Q: What surface of the target does the binder cover?

A: The target is an outer membrane beta-barrel protein from a Gemmatimonadota bacterium. The binder, a nanobody, covers a patch made of a short helix, neighbouring loops and stretches of strand. All structures and binding outcomes here are computed, not measured.

Q: These are the starting sequences, each numbered sequentially rather than by an antibody scheme.

Target: MRTVLFAALLAATVPTLASAQGGSFETTLGGGVTIPMGNTADLYETGFHGAASIGYRALDSKVAFKLHASLHRLNQDAFTDAHANVFAAFVRADLDVSPMAYVIGGVGIVRNENQAVVSGVRFTNTNSDPAMTAGMGIRFGKNLFAEGRLMYGFGDPKSTLIPITVGLRF

Nanobody: QVQLVESGGGLVQAGGSLRLSCAASGITFHIYFMAWYRQDPGKQRALVARITPFGFPDYDDSVKGRFTISRDNAKNTVHLQMNSLKPEDTAVYYCNAENRKRRADYWGQGTQVTVSS

Folding the sequences together gives this model.
């Protein structure tokens, strides 16, 4: 909640500056499901996330450059109230391939916080790893979007998540 | 060809220590819950210690404070350090690897631990 409120505040304030400079700033706020894949699916169940971005598009450019952040909650198989909180931050480039469709590429970091309660004791394991993302999305209506992306963490073990996000563009 | 191979068992006097090891092959080790069970003659296997893929241990009350489970994901091994051994710890000890999402439950052949008084 605290991170989402901070991201929402930042997302709400940037478009006005971009309009004054001739290009445009783009902000988004969304959420959805986070689907683990491969070996990651052997450890986690499908979870959910919130996400926000702030970006800049030069006048008439097909490319927007974005800072994108997301916070994911995924449960592990229920052994001991085990779960993961995954924070991700990316520098993204979104390339328009049509008036409504775009493709996504980016690099960034993921921070995994795994927790469990075992015999009344809470254990926490935290790690941060470089990551990449790739995907695609659509814009529809005046201010709606939906996108799906691969979120691949290069830690040991490597992680594979598929967030599917719907949300609002400002 | 999954294999779990236990080692480190043997005969020890009461109050002594042993370190059991289990080497795993043929599995993606880091996704498995690893455990040690023990079995008295004529009884079912009983959980002694279990460790999650993320290294979070859990112990049966009878061994808490005396036994320590650990895992090394780089070497595909799990260990049970057994301190302050008692004659009632005498049993066959089995290594177990489990992942419910893969419907996988693997067992080693067992290693004998005998604690003399």

Each variant changes the reference, the best nanobody so far. What happens with H30V and T52S? H30 in CDR1 rests on target P157, and T52 in CDR2 on target F79.

A: This variant is predicted to bind much more tightly and becomes the reference. Both smaller side chains keep their partners, while binder K101 trades target D77 for a salt bridge with E45. That charge pair may help, but neither change can be credited alone.

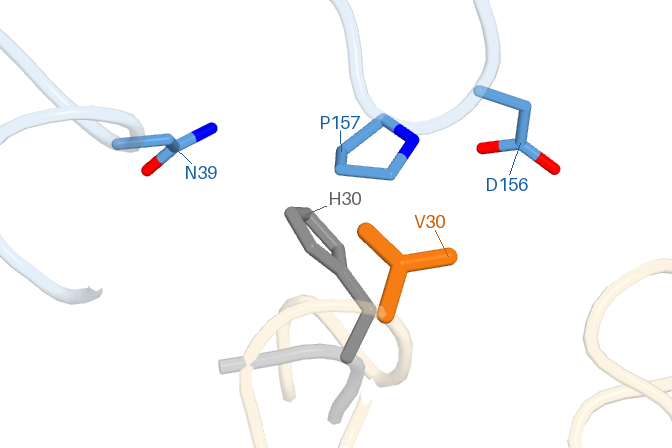
H30V near target N39, D156 and P157, with the old side chain gray, the new one orange and target residues blue. Throughout, dashed lines are the polar contacts of just the one model drawn; some don't hold up in repeat predictions, and the text doesn't count them.

Q: What about I31T and F33M in CDR1? I31 touches target D42 and L43, and F33 touches target A78 and F79.

A: Predicted binding is tighter, so both carry forward. T31 adds target N39, and M33 keeps only F79. Binder N99 moves its hydrogen bond from the backbone of target D42 to the side chain, and binder K101 bonds to the backbone of target A41 and Y44. Polar threonine may suit this mostly polar helix.

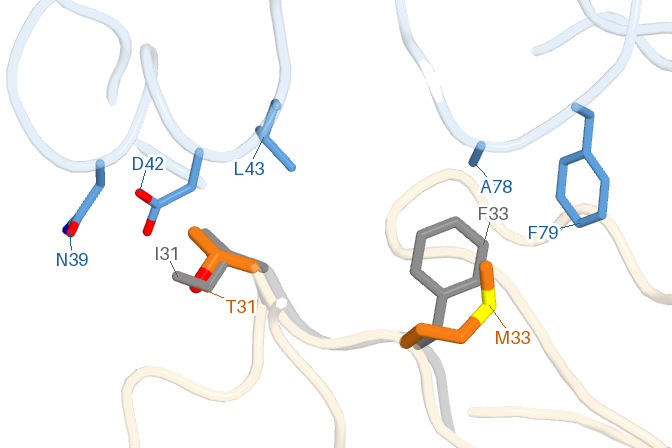
I31T and F33M with target N39, D42, L43, A78 and F79.

Q: And F54L with N99M? F54 in CDR2 sits against target L43, Y44, Q76 and N114, and N99 in CDR3 hydrogen-bonds to target D42.

A: The pair is predicted to bind much more weakly. L54 keeps its backbone bond to target N125 but lies against N114 alone. M99 loses the hydrogen bond, and binder R102 loses its bond to target N39. Leucine probably underfills the ring's site, though either change could contribute.

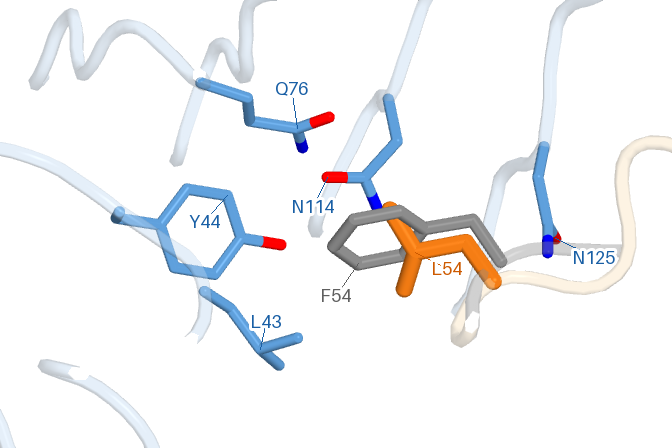
F54L with target L43, Y44, Q76, N114 and N125.

Q: How do T31S and F56Y fare? T31 meets target N39, D42 and L43, while F56 in CDR2 lies across target N114 to A116 and F123 to N125.

A: Much weaker binding is predicted. S31 touches only target D42. Y56 hydrogen-bonds to the backbone of target N114 and Q115 but leaves T124 and N125, and binder F54, D58 and N99 lose hydrogen bonds. Accommodating the hydroxyl may pull the ring out of place.

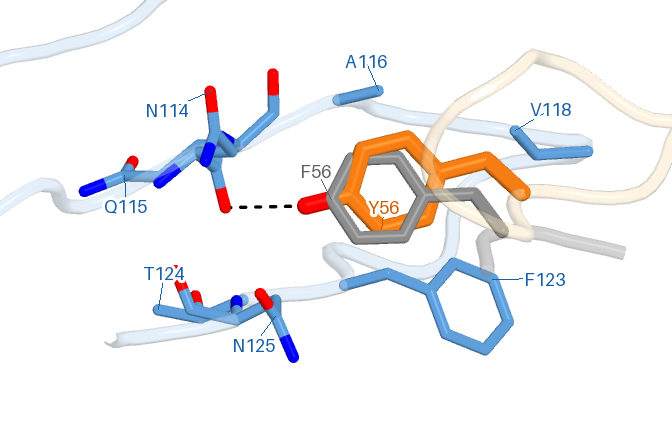
F56Y with target N114, Q115, A116 and F123 to N125.

Q: What of F56T and R102H? F56 covers those strands, and R102 in CDR3 forms a salt bridge with target D42 and a hydrogen bond with N39.

A: This one is expected to bind far more weakly. The modelled placement is too uncertain to read contacts, but losing both a broad ring and a long, charged side chain is a plausible cause.

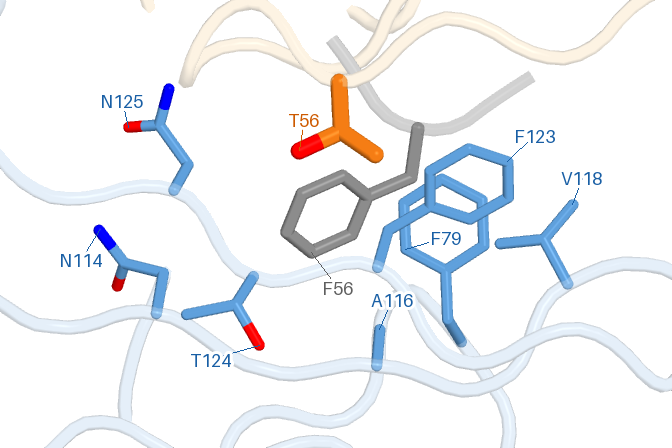
F56T with target F79, N114, A116 and F123 to N125.

Q: Suppose S52, against target F79, and F56, on the strands, change to give S52D and F56D.

A: Predicted binding becomes much weaker. The nanobody shifts, and although D52 still touches target F79, D56 reaches only F123 and N125, hydrogen-bonding to the latter. Small charged groups probably sit poorly beside these aromatic rings.

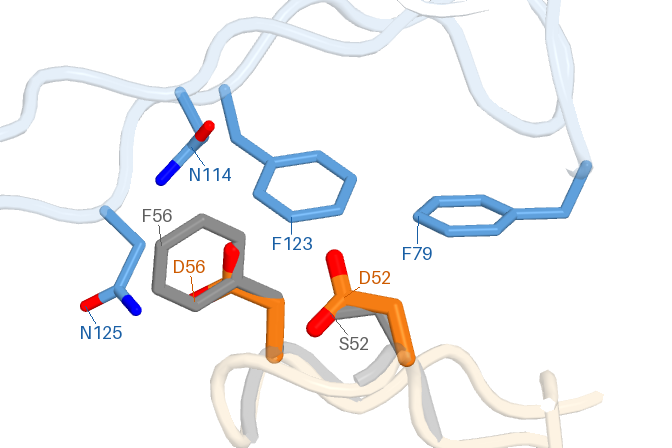
S52D and F56D with target F79, N114, F123 and N125, the old binder overlaid on the new pose.

Q: What do T31I and N99H do? T31 lies on the target helix at N39, D42 and L43, and N99 bonds to target D42.

A: They are predicted to weaken binding. I31 loses target N39, H99 bonds to the backbone of D42 instead, and binder K101 no longer rests on D42. The bulkier pair may fit the helix less well.

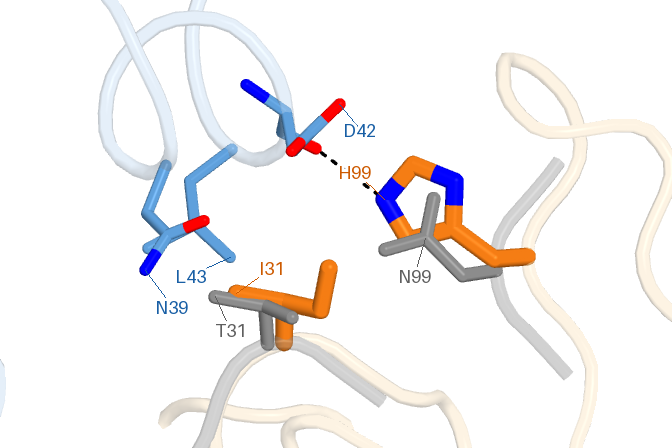
T31I and N99H with target N39, D42 and L43.

Q: And V30H with N99S, where V30 touches target P157 and N99 bonds to target D42?

A: Predicted binding is about the same, and the reference stays. H30 keeps target P157, S99 has no lasting partner, and binder T31 loses target N39. The N99 bond thus seems dispensable, unless the changes offset each other.

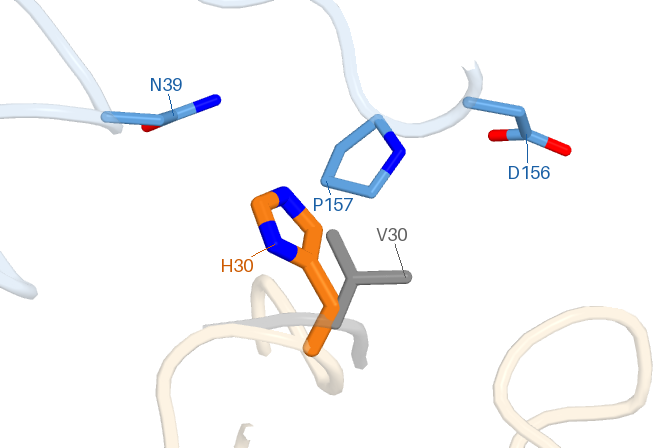
V30H with target N39, D156 and P157.

Q: How about F56Y with D58L? F56 spans the strands, while D58 in CDR2 touches target F79 and V118 and hydrogen-bonds to S119.

A: The variant is predicted to bind more weakly. Y56 bonds to the backbone of target Q115 and again leaves T124 and N125. L58 keeps only target V118, its side chain unable to hydrogen-bond. The new bond apparently does not repay these losses.

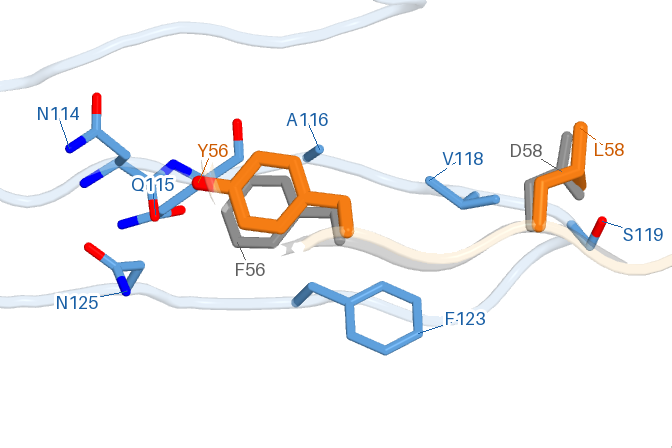
F56Y and D58L with target N114 to A116, V118, S119, F123 and N125.

Q: What comes of T28I and V30Y in CDR1? T28 only grazes target N39, and V30 rests on target P157.

A: Tighter binding is predicted, making this the reference. I28 stays at the margin. Y30 keeps target P157, adds L43 and hydrogen-bonds to N39, which binder T31 no longer touches. Tyrosine's reach from loop to helix is the likelier reason, though it is not tested alone.

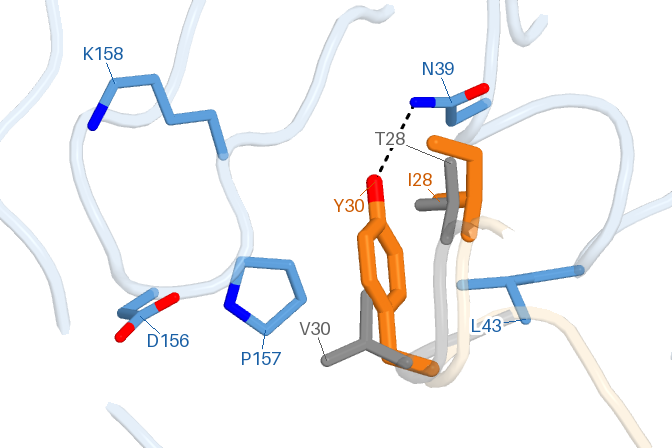
T28I and V30Y with target N39, L43 and D156 to K158.

Q: What about R50A and D58P in CDR2? Both old residues touch target F79, and D58 also meets V118 and bonds to S119.

A: Together they are predicted to bind far more weakly. A50 makes no stable contact, and P58 lies on target V118 and F123 without the S119 bond. The nanobody shifts, and CDR3 loses some contact with target D42. Reduced support around target F79 may be responsible.

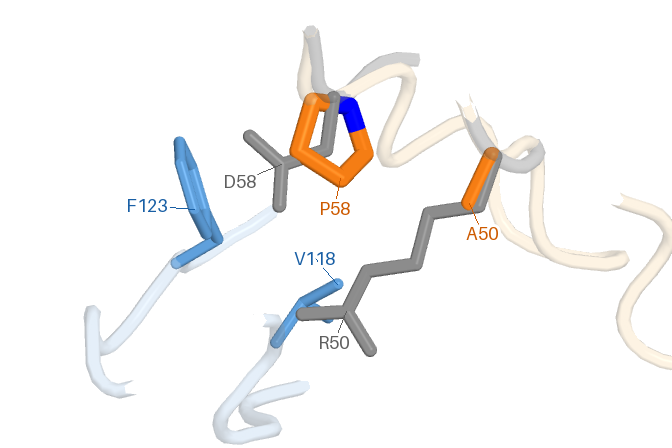
R50A and D58P with target V118 and F123, the old binder overlaid on the new pose.

Q: And F54L with P57V? F54 sits among target L43, Y44, Q76 and N114, and P57 leans on target F123.

A: Binding is predicted to be much weaker. L54 loses target L43, V57 merely brushes V118, and binder F56 gains target F79 but loses T124. Proline may help shape CDR2, although leucine again covers less than the ring.

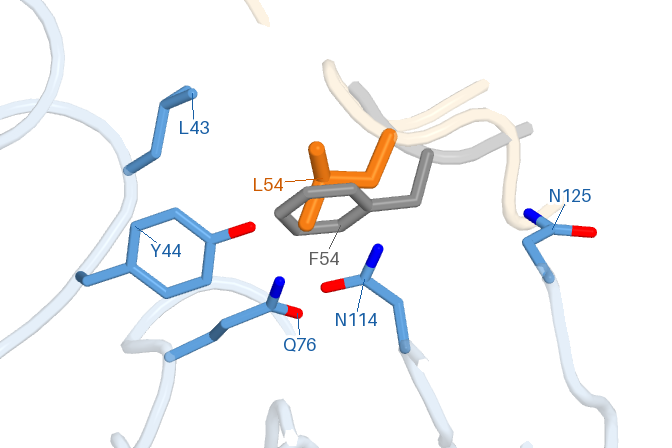
F54L with target L43, Y44, Q76, N114 and N125.

Q: What happens with S52F and F54Y? S52 touches target F79, and F54 occupies its site by target L43 and Y44.

A: The prediction is much weaker binding. F52 contacts target A78 and F79, while binder M33 and R50 lose F79, suggesting crowding. Y54 hydrogen-bonds to target Y44 but loses Q76 and the N125 backbone bond, and binder Y30 loses its bond to target N39.

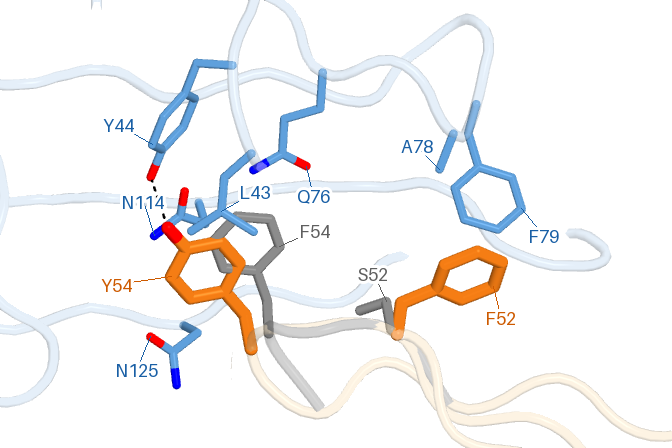
S52F and F54Y with target L43, Y44, Q76, A78, F79, N114 and N125.

Q: How do F54L and F56L fare, given F54 between the target's helix and strands, and F56 across those strands?

A: They are expected to bind much more weakly. L54 keeps only target Q76 and N114, L56 only A116 and F123, and the bonds to target N125 and S119 disappear. Being hydrophobic seems insufficient without the broad, flat rings.

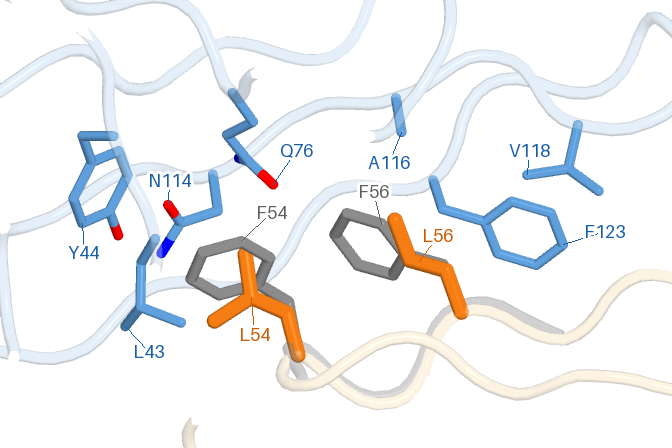
F54L and F56L with target L43, Y44, Q76, N114, A116 and F123.

Q: And F54Y with F56L, replacing the rings that touch target L43 and F123, respectively?

A: Far weaker binding is predicted here too. No reliable placement emerges, so contacts cannot explain the result.

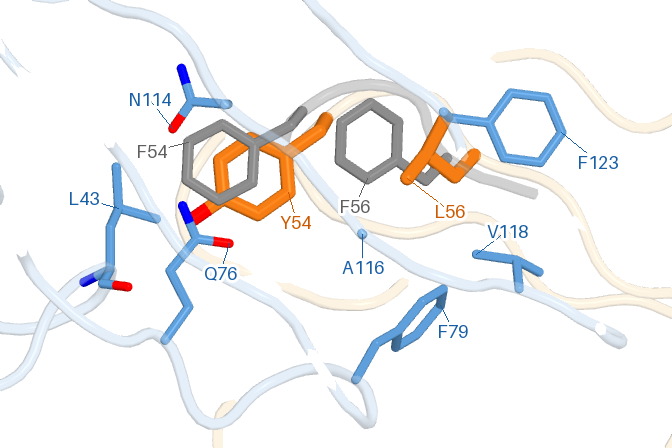
F54Y and F56L with target L43, Q76, F79, N114, A116 and F123.

Q: Which design is best overall?

A: The reference carrying T28I, H30Y, I31T, F33M and T52S. It is predicted to bind much more tightly than the start, with a confidently modelled interface.

Its sequence: QVQLVESGGGLVQAGGSLRLSCAASGIIFYTYMMAWYRQDPGKQRALVARISPFGFPDYDDSVKGRFTISRDNAKNTVHLQMNSLKPEDTAVYYCNAENRKRRADYWGQGTQVTVSS

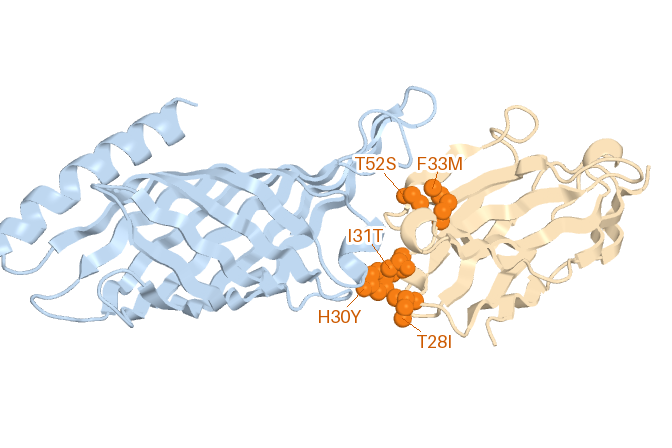
The final complex, with the target pale blue, the binder pale orange and side chains that differ from the start as orange spheres.

Q: What does this target want from a binder?

A: The predictions favor phenylalanine at binder positions 54 and 56, covering target L43, Y44 and the strands around N114 and F123. Near target F79 they favor a small residue at binder 52, alongside M33 and R50, with binder P57 on target F123 and D58 bonding to target S119. The helix suits hydrogen-bonding and positive side chains: binder Y30, T31, K101 and R102 around target N39 and D42, with position 99 apparently more forgiving.

The predictions disfavor smaller residues or tyrosine at binder 54 and 56, bulk or negative charge at 52, and stripping away the polar side chains at 58 and 102. Because every variant pairs changes, these preferences remain inferences.